Target, an acyl carrier protein from Betaproteobacteria: MTYEQFIEQIRNFIATRAKVQPQVIQADTPLIDSGYVDSLLLTELILFVEDLLGCNIDIDDFRISKFETIESIYQNYGHR

Starting nanobody: DVQLVESGGGVVQPGGSLRLSCVASGYTVSENVHGWYRQAPGKEREKVAHILVDGETNYADSAKGRFTISRDESKNTVYLQMNSLRPEDTAAYYCRAWIVDIIRSYWGQGTLVTVSS

Predicted starting complex, target first:
Amino acid sequence: MTYEQFIEQIRNFIATRAKVQPQVIQADTPLIDSGYVDSLLLTELILFVEDLLGCNIDIDDFRISKFETIESIYQNYGHR
Amino acid sequence: DVQLVESGGGVVQPGGSLRLSCVASGYTVSENVHGWYRQAPGKEREKVAHILVDGETNYADSAKGRFTISRDESKNTVYLQMNSLRPEDTAAYYCRAWIVDIIRSYWGQGTLVTVSS
């Protein structure tokens, strides 16, 4: 999938579950620090990314910084 | 302290059924997220199903209509009911938990399912 398709999928997933307008979620929005993504939504987001990319995310070697922004998720997992 | 112990695997004929169990300790099943995965010989591990905290479920295409993920809070156990089993379902099946408070996941040891005549 393209970079733009990835961004849009993650943006809509987060916006729907956080109950915010999609416009407040940009590729460089600090997801956790902004308060949009708590630990439960982060867990659901990890699962969503695994399904979207067909990968397994090793949460034991997980760094929250890899999920800091949608851009960082793509840079860490989007090339697989 | 977190442990997941799978059971219920075995040898079954095509068209048969099995129920896999994943008994959890060290955390509360209903407050966390769970999935079942499988790995056939020579293949990569793949997700079969997951169940979210609110009870919402998701299934791989290969499992839809045949497999059901569920949980029993009183037994702190997650299940995979597998019906209409086929030889291609032969795999080691693994339970996975995502512990949301600490953002970690844990795997069980696996239970072997063999579907053959």

The site was a largely helical face of the target, with hydrophobic L40, L42, L47, I59 and F62 around S39 and T43, and charged R17, E44, E50, D51 and D60 nearby. The nanobody met it with all three CDRs and part of its framework. Numbering is sequential along each chain, not an antibody scheme. All structures and effects on binding were computed, not measured.

## Round 1: R104Y

R104Y, in CDR3, was predicted to be harmless. Arginine had formed a salt bridge with target D60, whereas tyrosine only grazed I59 and D60, so the bridge seemed dispensable. With no gain, the starting design remained the current lead.

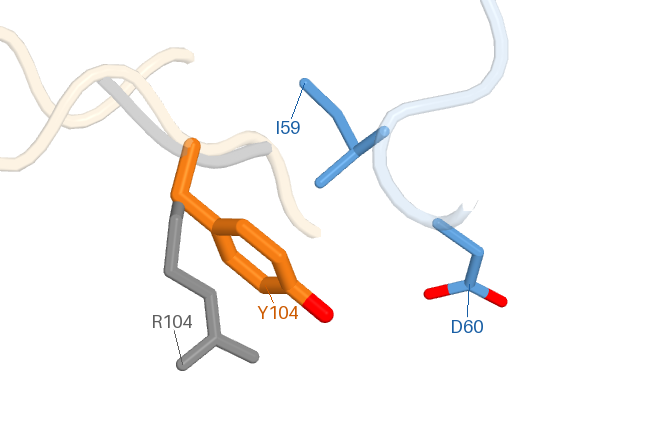
R104Y beside target I59 and D60, with the old side chain gray, the new one orange and target residues blue. Only one of the repeated predictions is pictured each time, with dashes for its possible hydrogen bonds; the description keeps to bonds found in a majority of the models.

## Round 2: R96F

The CDR3 mutation R96F was predicted to be harmful and was dropped. Arginine had paired with target E50, which phenylalanine cannot do. The variant could not be placed reliably on the target, so its contacts were unknown.

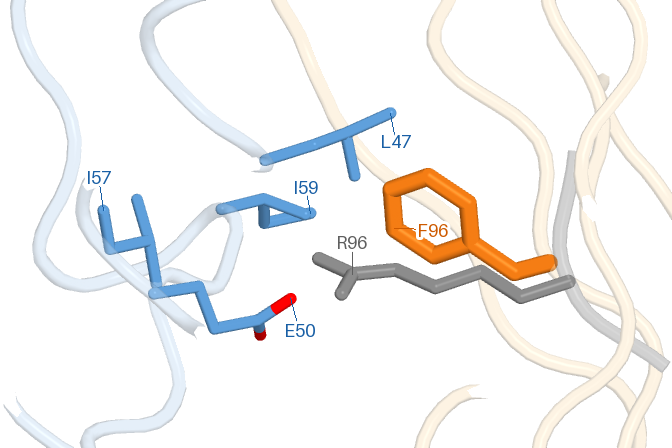
R96F with target L47, E50, I57 and I59.

## Round 3: L52M

L52M, in CDR2, came out neutral in the prediction and was not kept. Methionine preserved leucine's packing against target E44 and reached L47 too, but binder V33 lost its own contact with L47, perhaps making this an even trade.

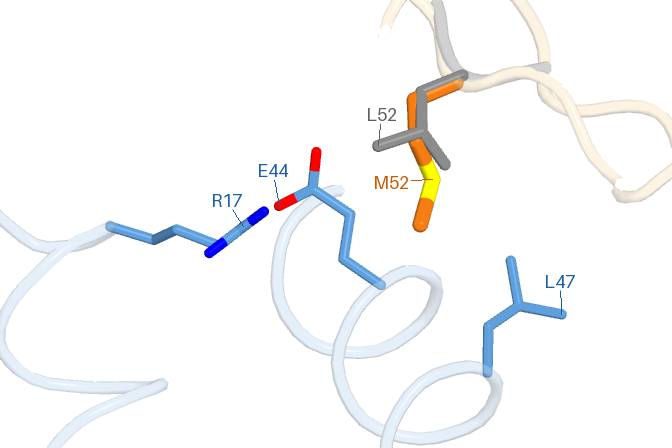
L52M near target R17, E44 and L47.

## Round 4: S105Y

For S105Y, in CDR3, the predicted effect was negligible, and serine stayed. It had only brushed target I59 and D60, while tyrosine packed along I57, D58 and I59 and hydrogen-bonded to their backbone. Binder I103 lost touch with I59, which may have offset the gain.

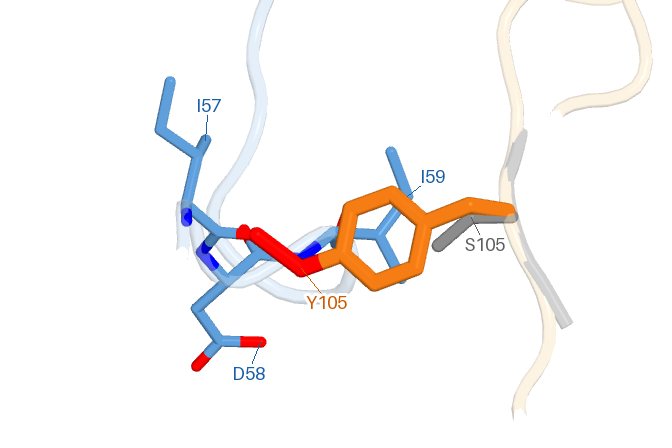
S105Y alongside target I57, D58 and I59.

## Round 5: L52F, N58E and I103L

Together, L52F and N58E in CDR2 and I103L in CDR3 were predicted to be harmful, and all were discarded. Binder L52 had rested on target E44, binder N58 had skimmed D51, and I103 had packed against S39, L42, I59 and F62. A glutamate near D51 might be repelled, but no dependable pose emerged and no single mutation could be blamed.

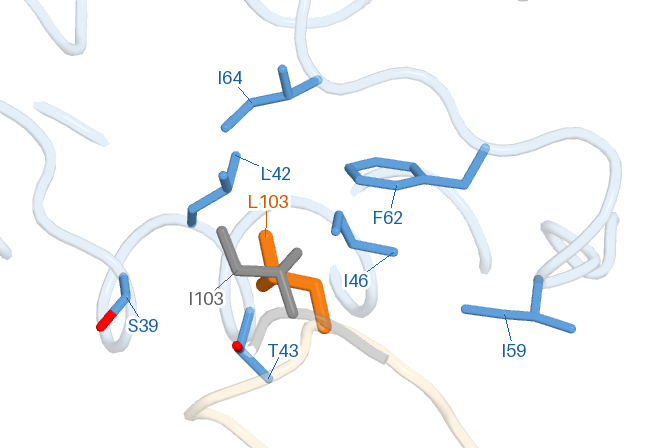
I103L among target S39, L42, T43, I46, I59, F62 and I64.

## Round 6: V33L, I103V and R104Y

V33L in CDR1, combined with I103V and R104Y in CDR3, was predicted to be helpful, and this became the current lead. The longer L33 kept target T43 and L47 and added E44. The shorter V103 held S39, L42 and F62 but gave up I59, where Y104 now packed while hydrogen-bonding to D60 in place of the salt bridge. In the framework, Y37 and R45 picked up target N56, and K47 bonded to the backbone of target L47.

R104Y alone had been neutral, so the benefit presumably needed at least one of the other mutations.

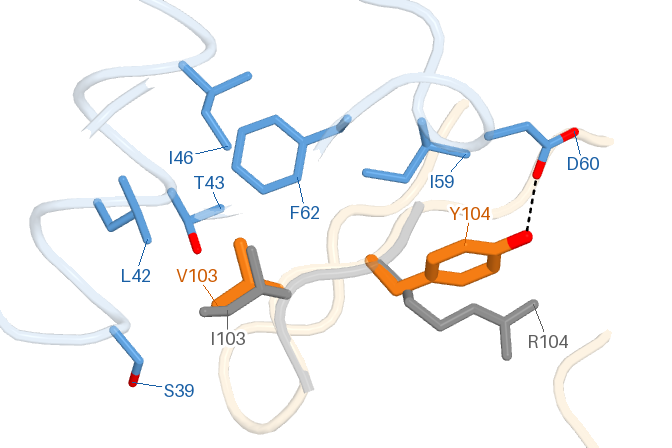
I103V and R104Y with target S39, L42, T43, I46, I59, D60 and F62.

## Round 7: H50L

The prediction for H50L, in CDR2, was harmful, so histidine stayed. It had packed on target L47, whereas leucine made no lasting contact. Binder Y37 also lost target E50 and N56, and L33 lost E44, suggesting that histidine helped seat its neighbours.

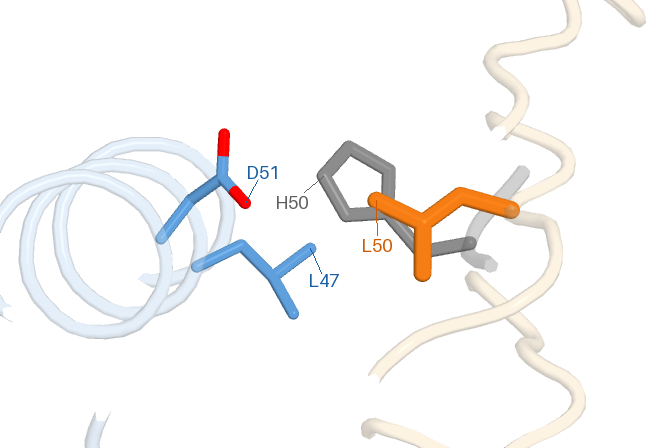
H50L near target L47 and D51.

## Round 8: V100I

V100I, in CDR3, was predicted to be harmful and was rejected. Both side chains packed on target S39, L40 and T43, so the contacts did not explain the loss. There may have been little room for another carbon.

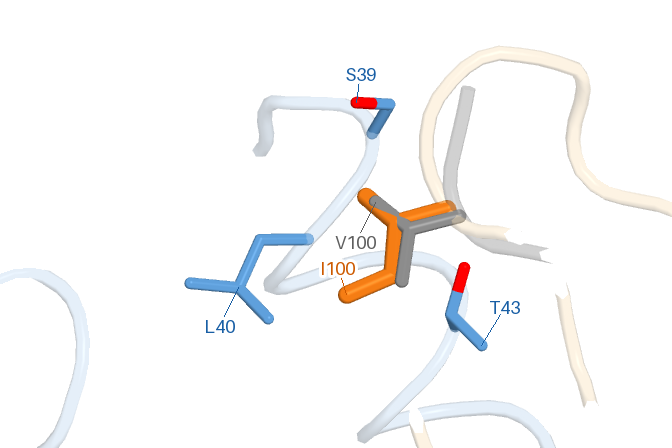
V100I against target S39, L40 and T43.

## Round 9: D54N

In CDR2, D54N was predicted to be harmless but was not adopted. Aspartate had made a salt bridge with target R17, and neutral asparagine made no persistent contact. That pairing apparently contributed little.

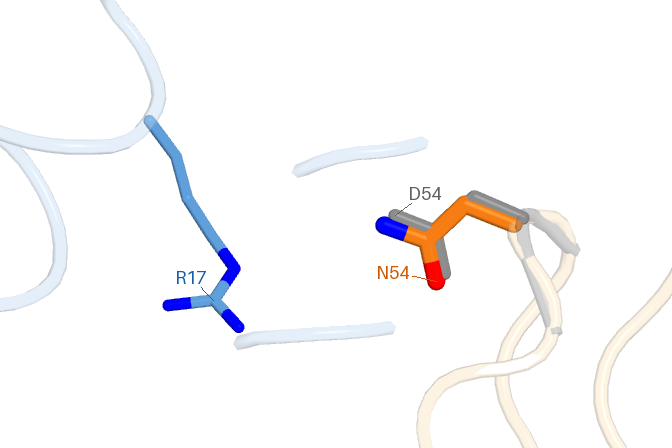
D54N and target R17.

## Round 10: W98V

W98V, in CDR3, was predicted to be very helpful and gave the next current lead. Tryptophan had lain across target T43, I46, L47 and I59, while valine touched only T43 and I59. Binder V103 gained T43, K47 packed on target E50, and R45 now bonded to N56 through its side chain, although Y104 let go of I59 and D60. Removing the bulky ring may have let the surfaces settle together better, but the contacts alone hardly accounted for so large a gain.

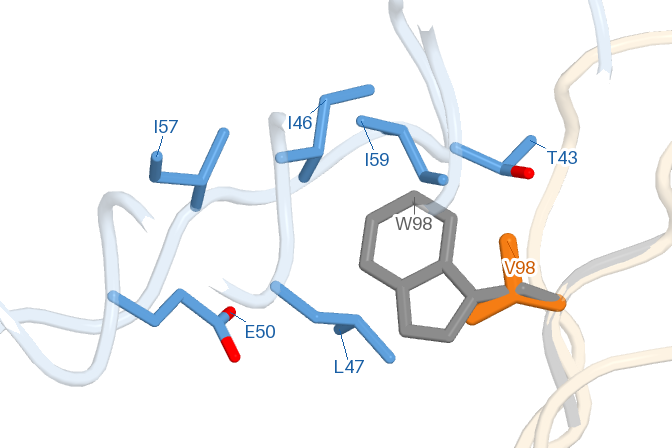
W98V with target T43, I46, L47, E50, I57 and I59.

## Round 11: L33K, H50Y and R96Y

L33K, H50Y and R96Y, one in each CDR, were jointly predicted to be very harmful and were abandoned. Binder L33 had packed on target T43, E44 and L47, H50 had leaned on L47, and R96 had bound E50 and the I57 backbone. The variant had no trustworthy pose. Losing the salt bridge or bringing a charge near L47 could each have mattered, but the effects were inseparable.

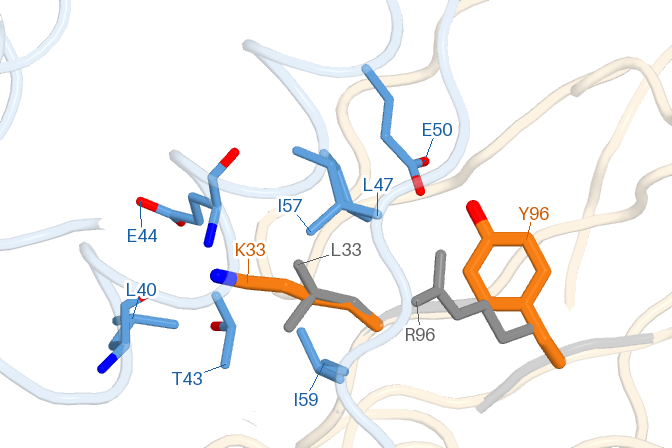
R96Y and L33K, laid onto the earlier design's pose, with target L40, T43, E44, L47, E50, I57 and I59.

## Round 12: R96V

On its own, R96V was predicted to be very harmful, and arginine was retained. Valine lost both the salt bridge to target E50 and the hydrogen bond to the I57 backbone, and a new bond from binder H50 to target D51 did not compensate. Since phenylalanine had also done worse, this position seemed to need arginine's charge and reach.

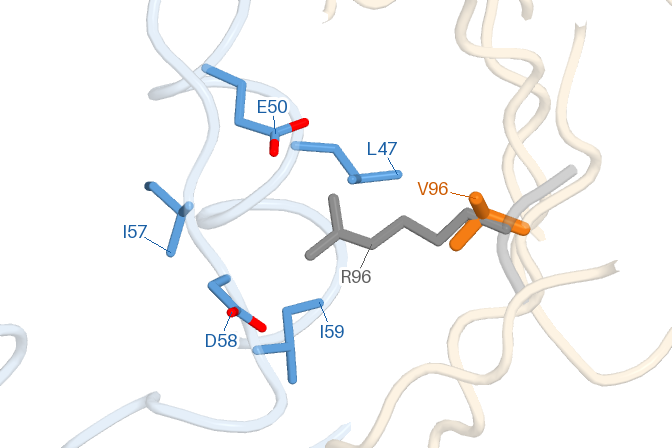
R96V near target L47, E50, I57, D58 and I59.

## Round 13: H50L

Tried on the current lead, H50L was predicted to be very harmful and was set aside. This time leucine packed on target L47 as histidine had, and binder Y104 regained I59. However, Y37 lost target E50 and N56, as in round 7, and R45 bonded to N56 through its backbone instead of its side chain. Histidine's flat, polar ring probably supported the neighbouring framework contacts in a way leucine could not.

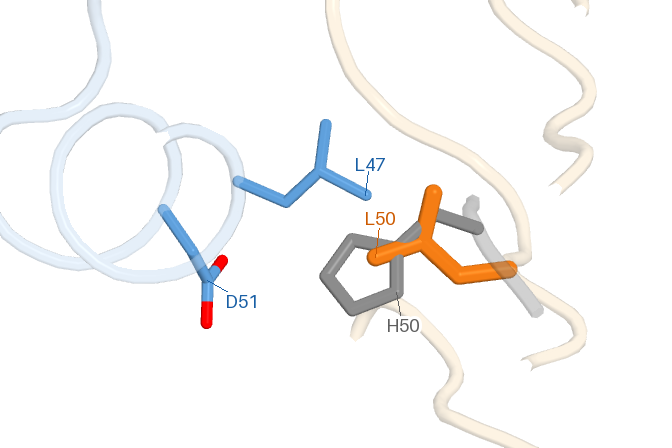
H50L with target L47 and D51.

## Round 14: D54N

D54N was again predicted to be harmless, leaving the current lead unchanged. By now aspartate only grazed target R17, so little was lost when asparagine made no stable contact.

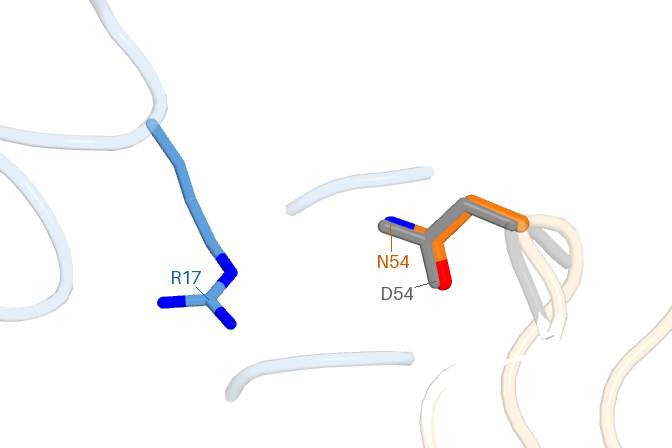
D54N beside target R17.

## Round 15: S105W

S105W was predicted to be helpful and was carried forward. Serine had touched only target I59, while tryptophan packed against I46, I57, I59 and F62 and hydrogen-bonded to the I57 backbone. Binder Y104 regained I59 and framework W107 reached N56, though Y37 lost target E50 and K47 lost its bond to the L47 backbone.

Unlike tyrosine in round 4, the indole reached I46 and F62. That could explain the different outcome, although the surrounding design had also changed.

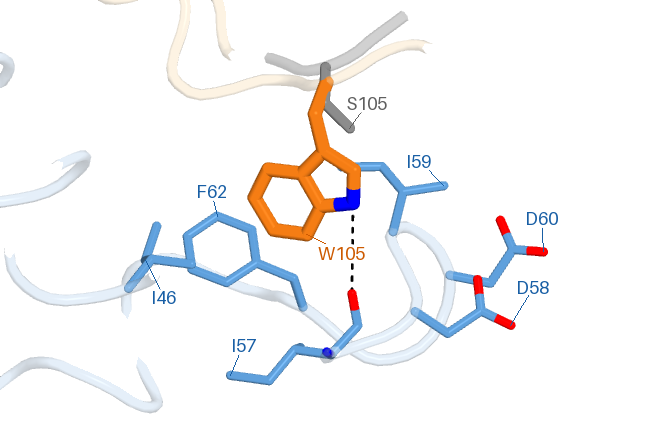
S105W among target I46, I57, D58, I59, D60 and F62.

## Round 16: W105L

W105L was predicted to be very harmful, so tryptophan stayed. Leucine kept only target F62, and binder W107 lost N56. The Y37 and K47 contacts lost in round 15 returned without rescuing the design. Hydrophobicity alone seemed insufficient, as leucine lacks the indole's breadth and its hydrogen-bond donor.

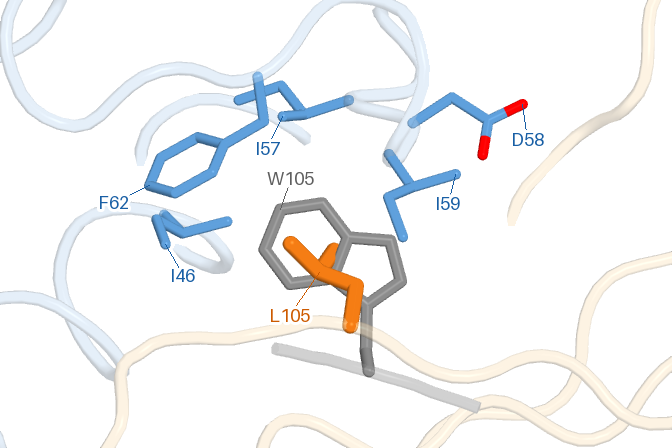
W105L with target I46, I57, D58, I59 and F62.

## What the target wants

The best design came from round 15 and carried V33L, W98V, I103V, R104Y and S105W. It was predicted to bind far better than the start, with a confidently modelled interface.

Final nanobody: DVQLVESGGGVVQPGGSLRLSCVASGYTVSENLHGWYRQAPGKEREKVAHILVDGETNYADSAKGRFTISRDESKNTVYLQMNSLRPEDTAAYYCRAVIVDIVYWYWGQGTLVTVSS

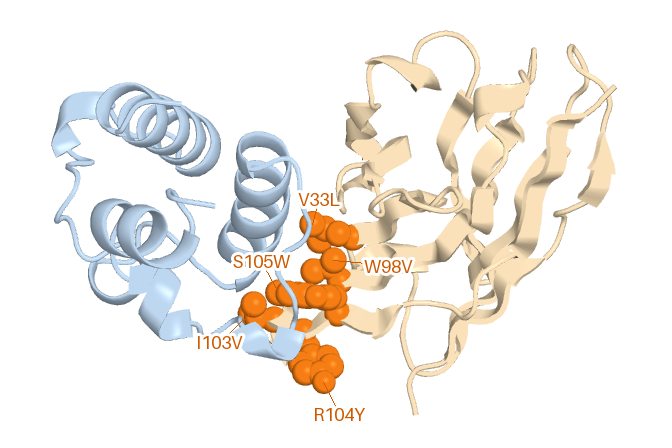
The final complex, with the target pale blue, the binder pale orange and side chains that differ from the start as orange spheres.

The predictions favored arginine at binder position 96 to pair with target E50, histidine at 50 against target L47, and tryptophan at 105 to cover I46, I57, I59 and F62 while bonding to the backbone. Around target S39, L40 and T43 they favored compact side chains, with valine preferred to tryptophan at 98 and to isoleucine at 100. Binder L33 and V103 completed the packing, though their benefit appeared only in combination with Y104.

Charge at binder positions 54 and 104 looked optional, and 52 tolerated methionine. The salt bridges from binder K47 to target D51 and binder E56 to target R17 were present at both start and finish but went untested. The predictions argued against hydrophobic replacements for R96, leucine at 50 or 105, and extra bulk at 98 or 100.